# Tuning a nanobody against a Flavobacterium protein

The surface this nanobody covers is built mainly from beta strands and their adjoining loops, where hydrophobic side chains lie among small polar and acidic ones. It belongs to a carboxypeptidase-like regulatory domain-containing protein from Flavobacterium.

Target sequence, possibly one domain of the protein: MKNFLIALFLGLSAIVYSQNNLKGNVSNINKEKIKGVLVAIPELHKETTTDEFGNFKFDKLASGSFSIIFSHPNYDGYTSIVVLNKKENSYDVVLLEEHTKK

Starting nanobody: QVQLVESGGGLVQAGGSLRLSCAASGRTSRLDLRAWFRQAPGKEREFVAAVQRRQPPQYADSVKGRFTISRDNAKNTVFLQMNSLKPEDTAVYYCAAFWFVKTGERAKYFKYWGQGTQVTVSS

Predicted structure:
Amino acid sequence: MKNFLIALFLGLSAIVYSQNNLKGNVSNINKEKIKGVLVAIPELHKETTTDEFGNFKFDKLASGSFSIIFSHPNYDGYTSIVVLNKKENSYDVVLLEEHTKK
Amino acid sequence: QVQLVESGGGLVQAGGSLRLSCAASGRTSRLDLRAWFRQAPGKEREFVAAVQRRQPPQYADSVKGRFTISRDNAKNTVFLQMNSLKPEDTAVYYCAAFWFVKTGERAKYFKYWGQGTQVTVSS
């Protein structure tokens, strides 16, 4: 009886929910939408790319604070932290054009 | 390899201030994002502040206006100035560094943590 109650209590404490959605838009400093941006959340092993309107989305993410990475050949890489603590989360990004020699 | 060492923690009265430092050594030239996290007893590690090379800093809502993150690139050091400290700021503070490498259209990412420094705010 005591062991059963301890196991039940510990089991209930281990319930984890993956209910967070994240969406966003990627543009440059001229407000032009950027298609084909790799968007990755390494801690969750999730990735996607932006569509023709610069939009990306992830569904059913775990709660927490995670790194998010934006990569495109023509722009500087960008890494940030997203805090996923509610059902609907939004994160819009402005990428800077690569400081390249012409 | 990157190593991170935090310092500057301690005991302070509510309303006081502390300045945390995070020195990075090793292959530091590619570190893009430097951040502070904290973990109070019985709680999960939570985000505090972050600074990128070319973007404005980020702050958790609970610390915005009270904490300031900054970096000294010459010393590979990131600071967290903590003002108007409250008992609920009591935690172990960890610095983190994120390294991002483009390989064609793919990316590799690395995350490094420091050992943590204790901050205790008495009421």

All structures and changes in binding described here are computed predictions, with nothing measured. Residues are numbered sequentially along each chain, without an antibody numbering scheme. Every replacement is made in the binder and judged against the running best, which begins as the starting nanobody and changes only when a replacement is kept.

## Trial 1

Problem: In CDR1, Asp32 hydrogen-bonds to the backbone of target Thr79. What happens with glutamate in place of Asp32?

Solution: Predicted binding is about the same, so aspartate stays. The longer side chain finds no lasting partner, which suggests that the original hydrogen bond contributes little.

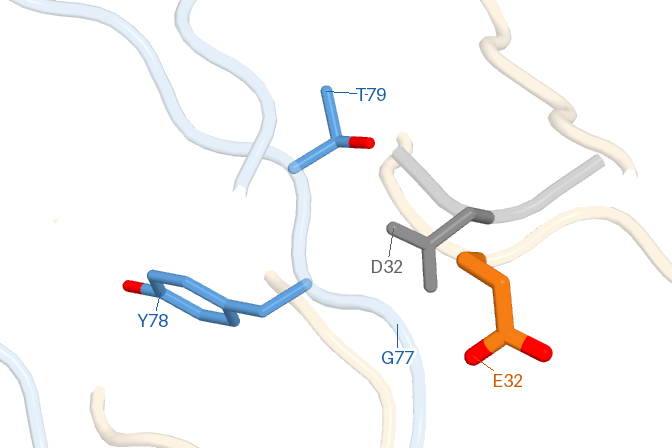
Glutamate in place of Asp32 near target Gly77, Tyr78 and Thr79, with the old side chain gray, the new one orange and the target's residues blue. In every panel, a dashed line is a polar contact in that particular model; only those that persist from model to model count as bonds in the text.

## Trial 2

Problem: Leu33 of CDR1 rests against target Thr79, Ser80 and Ile81. How does phenylalanine in place of Leu33 fare?

Solution: The variant is predicted to bind worse. It cannot be placed reliably on the target, so its contacts are unknown. A rigid ring may fit poorly against this strand.

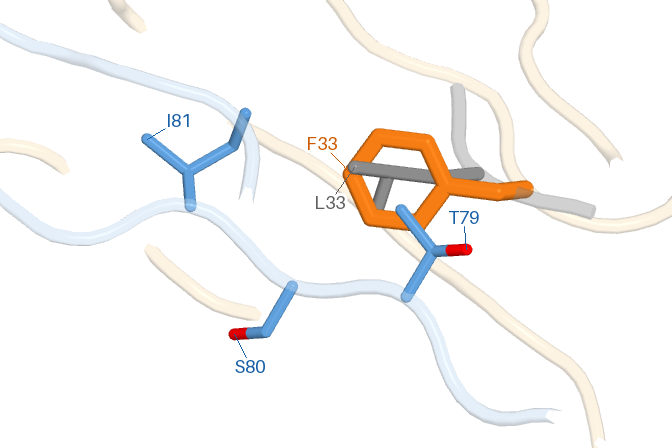
Phenylalanine in place of Leu33, with target Thr79, Ser80 and Ile81.

## Trial 3

Problem: What does glycine in place of Leu33 do, taking away the side chain that covers target Thr79, Ser80 and Ile81?

Solution: This design underperforms in silico, and leucine stays. Its position on the target is uncertain, but glycine probably gives up useful packing and may also loosen the loop.

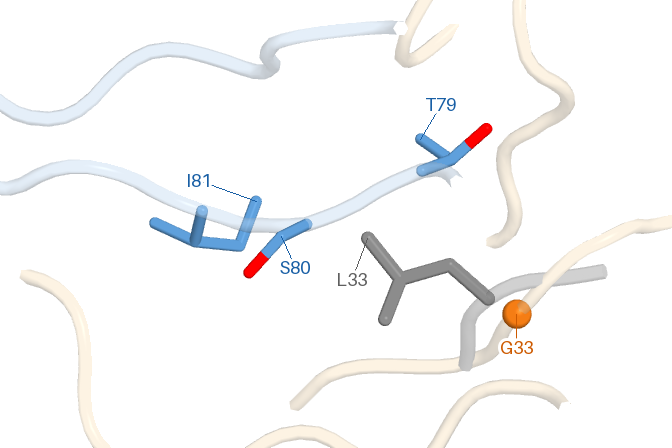
Glycine in place of Leu33, overlaid on the earlier pose beside target Thr79, Ser80 and Ile81.

## Trial 4

Problem: Phe98 in CDR3 lies against target Ser67 and Ile81. What follows from leucine in place of Phe98?

Solution: The result is expected to be a weaker binder. Leucine touches target Thr79 instead, and binder Asp32 loses its hydrogen bond to that residue's backbone. Though still hydrophobic, leucine may be too small to fill the ring's space.

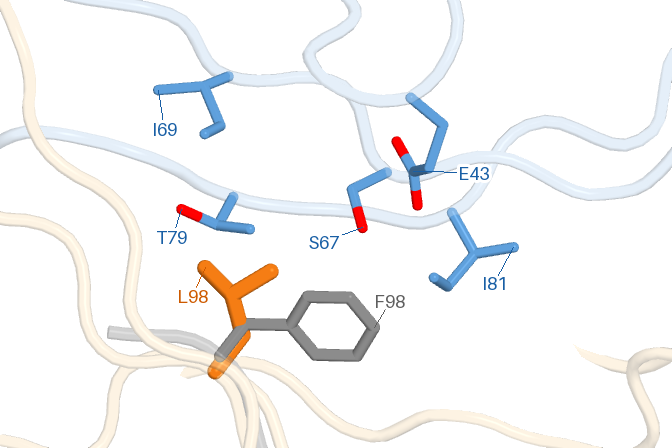
Leucine in place of Phe98, with target residues including Ser67, Thr79 and Ile81.

## Trial 5

Problem: Arg54 in CDR2 forms a salt bridge with target Asp76, touches Leu96 and hydrogen-bonds to His99. What is the effect of glutamate in place of Arg54?

Solution: The two designs perform about equally in silico, and arginine stays. Glutamate makes no steady contact, and binder Gln55 loses its bond to the backbone of target Val94, while binder Phe100 gains contact with target Tyr78. Arginine's interactions appear dispensable, or else the new packing offsets their loss.

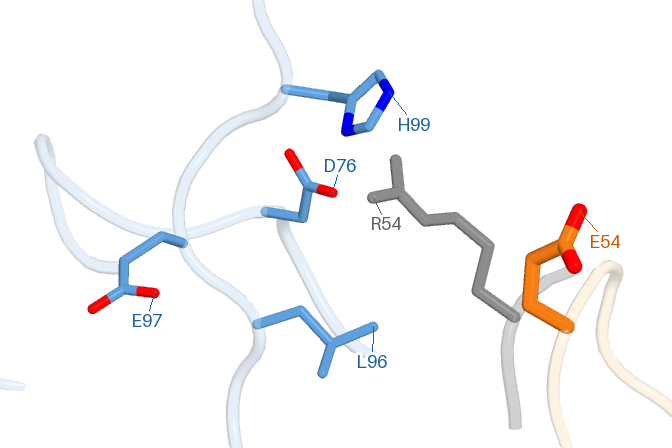
Glutamate in place of Arg54, with target Asp76, Leu96, Glu97 and His99.

## Trial 6

Problem: Leu33 presents a branched side chain to target Thr79, Ser80 and Ile81. How does methionine in place of Leu33 compare?

Solution: It is predicted to bind better and becomes the running best. Methionine touches the same residues, although binder Gln52 loses its bond to target Ser80 and binder Phe98 its contact with target Ile81. The contacts alone do not explain the gain. A flexible, unbranched chain may follow the strand more closely.

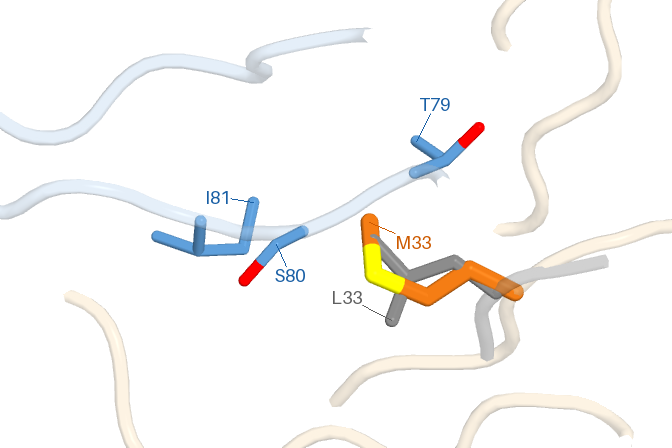
Methionine in place of Leu33, with target Thr79, Ser80 and Ile81.

## Trial 7

Problem: Lys111 in CDR3 makes a salt bridge with target Glu43. What comes of valine in place of Lys111?

Solution: A weaker binder is expected, so lysine stays. Valine has no steady partner, and the nanobody shifts. Its framework residues Phe37 and Phe47 reach target Glu43, with Phe47 also meeting Ser67, but binder Met33 leaves target Ser80 and Ile81, and binder Gln52 leaves target Tyr78. The salt bridge probably helps hold the binder's orientation.

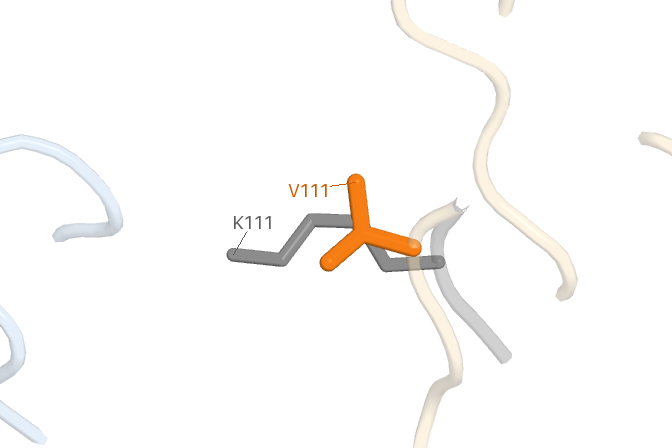
Valine in place of Lys111, with the old binder overlaid on the new pose and no target residue close enough to draw.

## Trial 8

Problem: In the running best, Arg54 pairs with target Asp76 and leans on Leu96. What about tyrosine in place of Arg54?

Solution: The variant is predicted to bind far worse, and no dependable arrangement of the complex emerges. Since glutamate is tolerated here, losing the positive charge is unlikely to be the whole cause. The bulky ring is a more plausible one.

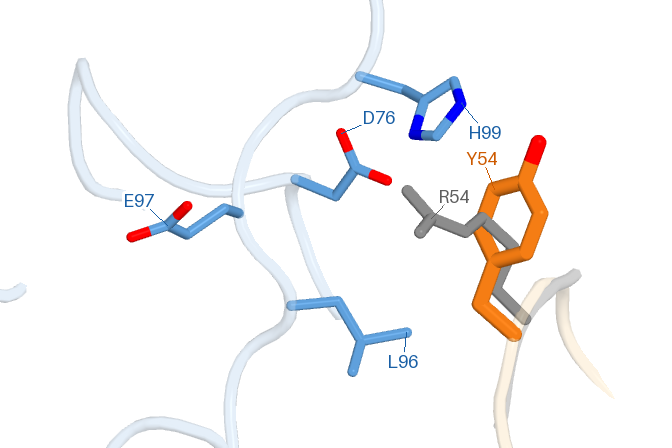
Tyrosine in place of Arg54, overlaid on the earlier pose beside target Asp76, Leu96, Glu97 and His99.

## Trial 9

Problem: Arg106 in CDR3 forms a salt bridge with target Glu47. How does the design respond to alanine in place of Arg106?

Solution: It underperforms in silico. Alanine holds no contact with the target, and binder Gln52 loses a hydrogen bond to the backbone of target Thr79. The charge pair may help seat CDR3 in this design.

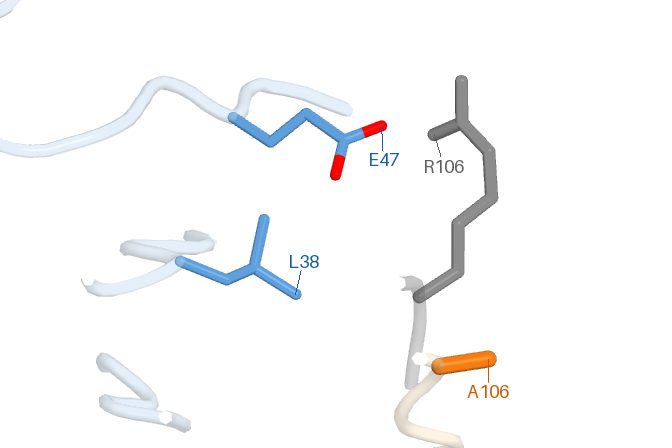
Alanine in place of Arg106, with target Leu38 and Glu47.

## Trial 10

Problem: Met33 lies along target Thr79, Ser80 and Ile81. What is predicted for tyrosine in place of Met33?

Solution: This is expected to be a far weaker binder, and methionine stays. The complex cannot be modelled with confidence. Together with the phenylalanine result, this suggests that the site has little room for an aromatic ring.

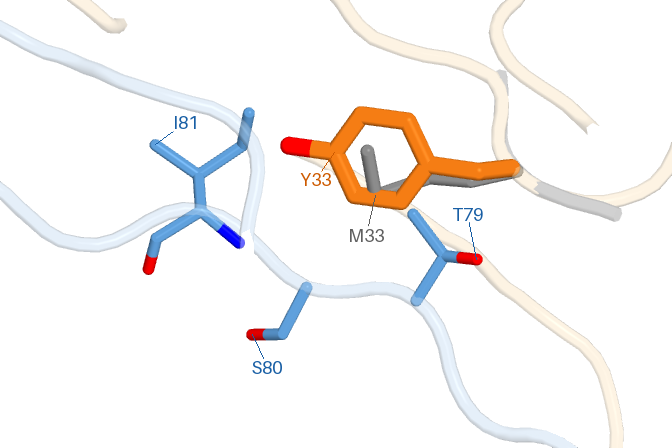
Tyrosine in place of Met33, overlaid on the earlier pose beside target Thr79, Ser80 and Ile81.

## Trial 11

Problem: Gln58 in CDR2 hydrogen-bonds to target Ser80 and the backbone of Ile81. What happens with arginine in place of Gln58?

Solution: The design underperforms by a wide margin in silico, and its placement is unreliable. Glutamine's amide both donates and accepts hydrogen bonds, whereas arginine's longer, charged side chain only donates, so it probably cannot pair with the strand in the same way.

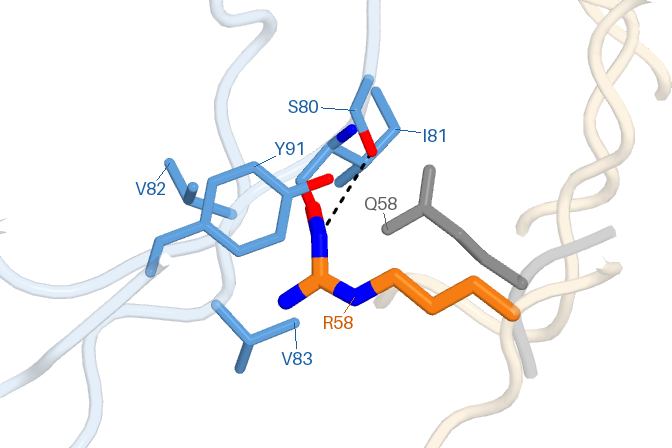
Arginine in place of Gln58, with target residues including Ser80, Ile81 and Tyr91.

## Trial 12

Problem: Phe98 now touches only Ser67 on the target. How does serine in place of Phe98 fare?

Solution: Far worse binding is predicted, with no trustworthy picture of the contacts. The ring's modest contact with the target seems to understate its role, which may include supporting the shape of CDR3.

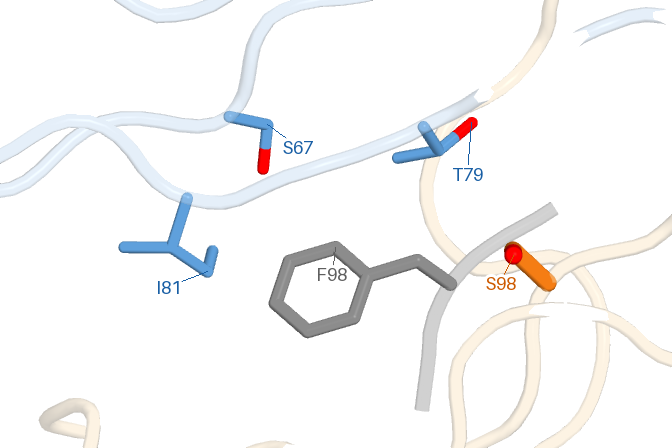
Serine in place of Phe98, with target Ser67, Thr79 and Ile81.

## Trial 13

Problem: What does aspartate in place of Phe98 do at the same spot against target Ser67?

Solution: The variant is expected to be a much weaker binder, so phenylalanine stays. Its binding geometry is unresolved. Aspartate removes hydrophobic bulk and probably puts a charge where water cannot easily stabilize it.

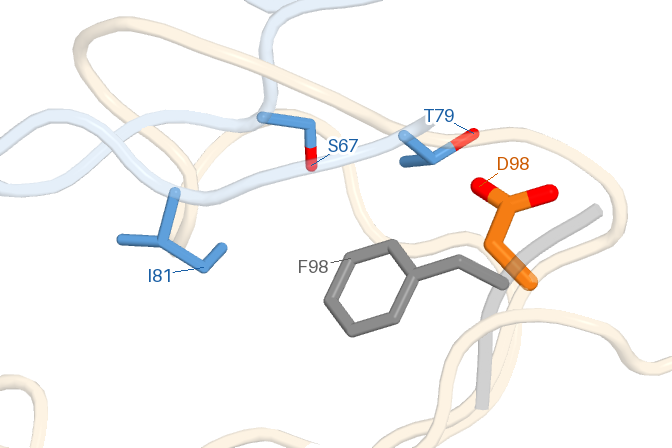
Aspartate in place of Phe98, overlaid on the earlier pose beside target Ser67, Thr79 and Ile81.

## Trial 14

Problem: Ala107 in CDR3 has no steady contact with the target. What follows from tyrosine in place of Ala107?

Solution: The new design outperforms the running best in silico, and Tyr107 is carried forward with Met33. The ring settles against target Leu38, Ala40, Pro42 and Ile69. Covering this hydrophobic patch, which alanine seems too short to reach, is the likely source of the gain.

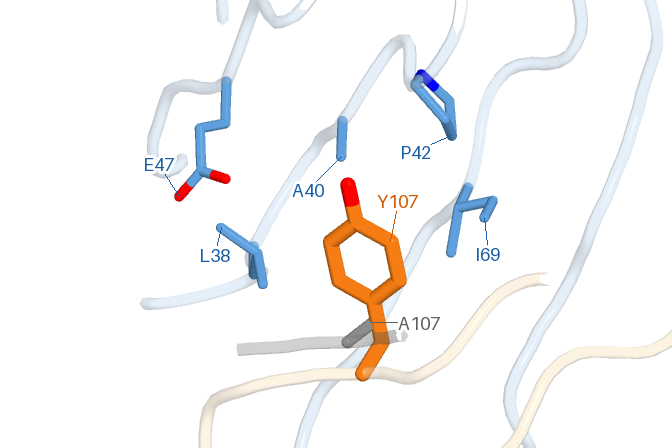
Tyrosine in place of Ala107, with target Leu38, Ala40, Pro42, Glu47 and Ile69.

## Trial 15

Problem: Gln52 in CDR2 rests on target Tyr78 and hydrogen-bonds to the backbone of Thr79. What is the effect of asparagine in place of Gln52?

Solution: It is predicted to bind worse. Yet asparagine keeps both interactions and adds a hydrogen bond to target Tyr78, while binder Phe47 and Gln58 gain packing against target Ser65 and Ile81, respectively. These contacts do not account for the result, though reaching them with a shorter side chain might strain the loop.

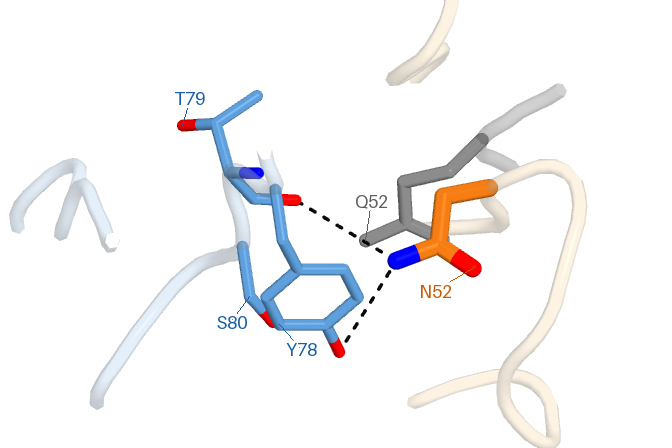
Asparagine in place of Gln52, with target Tyr78, Thr79 and Ser80.

## Trial 16

Problem: Phe100 in CDR3 covers target Ile69, Ser71 and Gly77. How does isoleucine in place of Phe100 compare?

Solution: Predicted binding is essentially unchanged, and phenylalanine stays. Isoleucine touches target Ile69 and Thr79. Binder Lys102 gains a bond to the backbone of target Pro73, while binder Tyr107 loses touch with target Pro42. A hydrophobic side chain apparently serves here without being aromatic.

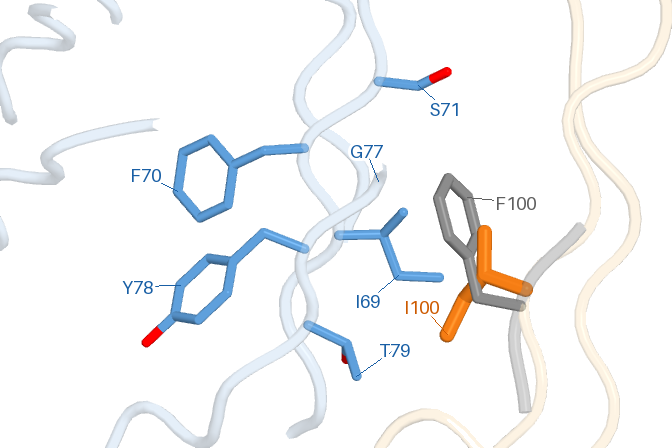
Isoleucine in place of Phe100, with target residues including Ile69, Ser71, Gly77 and Thr79.

## Trial 17

Problem: What does histidine in place of Phe100 bring to that same patch of target Ile69, Ser71 and Gly77?

Solution: This variant underperforms in silico. Histidine touches target Ile69, Gly77 and Tyr78 and hydrogen-bonds with Thr79, and binder Phe47, Phe98 and Lys102 gain contacts. However, binder Met33, Arg54 and Gln55 lose their links to target Thr79, Asp76 and Val94, respectively. The new bonds may not repay the cost of burying a polar ring and disturbing its neighbours.

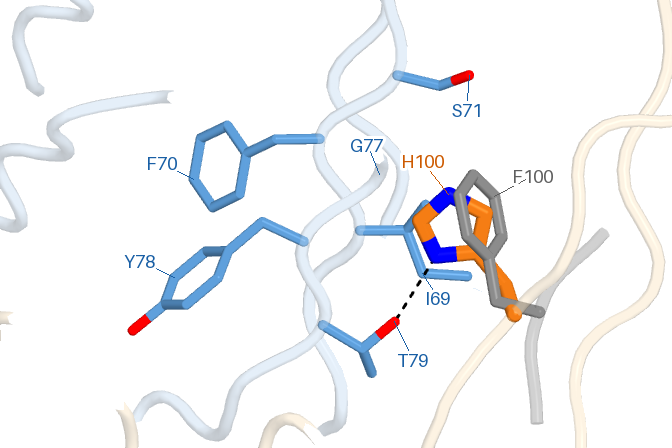
Histidine in place of Phe100, with target residues including Ile69, Gly77, Tyr78 and Thr79.

## Trial 18

Problem: Arg34 in CDR1 has no lasting partner on the target. What happens with threonine in place of Arg34?

Solution: The design is expected to bind about as well, so arginine stays. Threonine likewise makes no steady contact, and binder Tyr107 slips off target Pro42. The charge at this position seems to matter little.

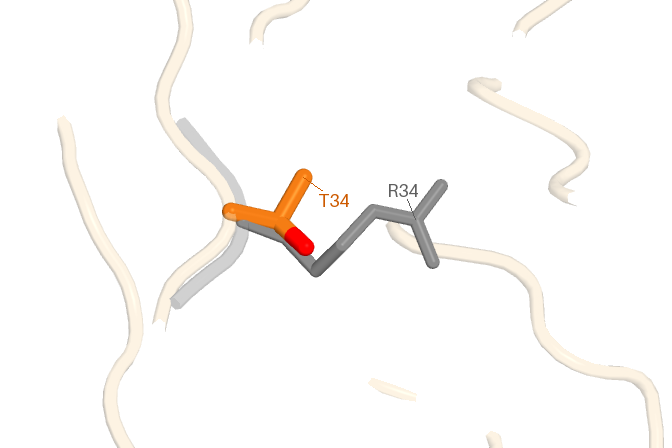
Threonine in place of Arg34, with no target residue close enough to draw.

## Trial 19

Problem: Leu31 in CDR1 does not consistently touch the target. What is predicted for isoleucine in place of Leu31?

Solution: The variant is expected to be a stronger binder and becomes the running best. Isoleucine has no steady contact either, but neighbouring Asp32 gains a hydrogen bond to target Thr79. The effect is probably indirect, with branching near the backbone adjusting the loop's shape.

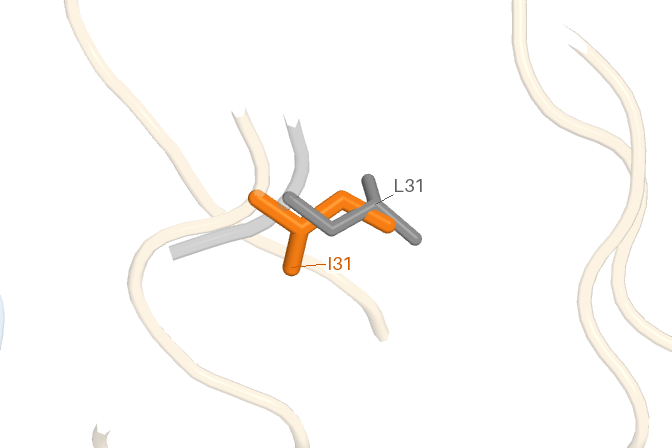
Isoleucine in place of Leu31, with no target residue close enough to draw.

## The resulting design

The overall best carries isoleucine in place of Leu31, methionine in place of Leu33 and tyrosine in place of Ala107. It is predicted to bind far better than the starting nanobody, and its interface is modelled with confidence.

Final sequence: QVQLVESGGGLVQAGGSLRLSCAASGRTSRIDMRAWFRQAPGKEREFVAAVQRRQPPQYADSVKGRFTISRDNAKNTVFLQMNSLKPEDTAVYYCAAFWFVKTGERYKYFKYWGQGTQVTVSS

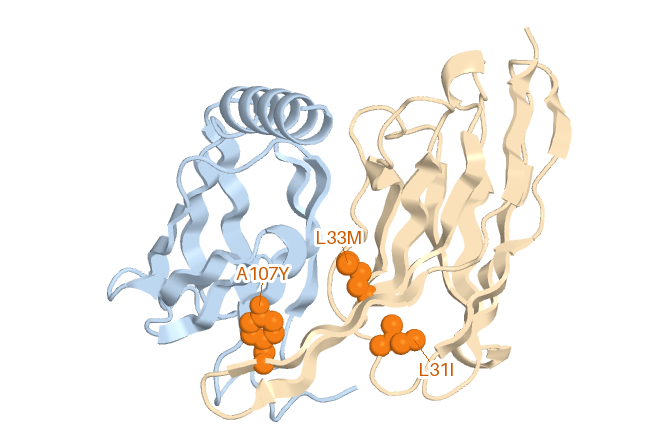
The whole final complex, with the target pale blue, the binder pale orange and the side chains that differ from the start as orange spheres.

## What this target wants from a binder

Along the target strand from Tyr78 to Ile81, the predictions favor flexible hydrophobic packing from binder Met33 and hydrogen bonds from Gln52 and Gln58, with Ile31 probably helping indirectly. Framework Phe37 and Phe47 also touch this strand, though no trial tests them.

In CDR3, they favor tyrosine at 107 over the target's Leu38, Ala40, Pro42 and Ile69 patch, a hydrophobic residue such as phenylalanine or isoleucine at 100, and lysine at 111 opposite target Glu43. Binder Phe98 and Arg106 make no steady contact in the final model, but their earlier replacements argue for keeping both.

The predictions disfavor aromatic rings or glycine at binder position 33, a shorter amide at 52, tyrosine at 54, arginine at 58, smaller and especially polar residues at 98, histidine at 100, and small uncharged residues at 106 or 111. Overall, they reward well-fitted hydrophobic contact more consistently than added hydrogen bonds.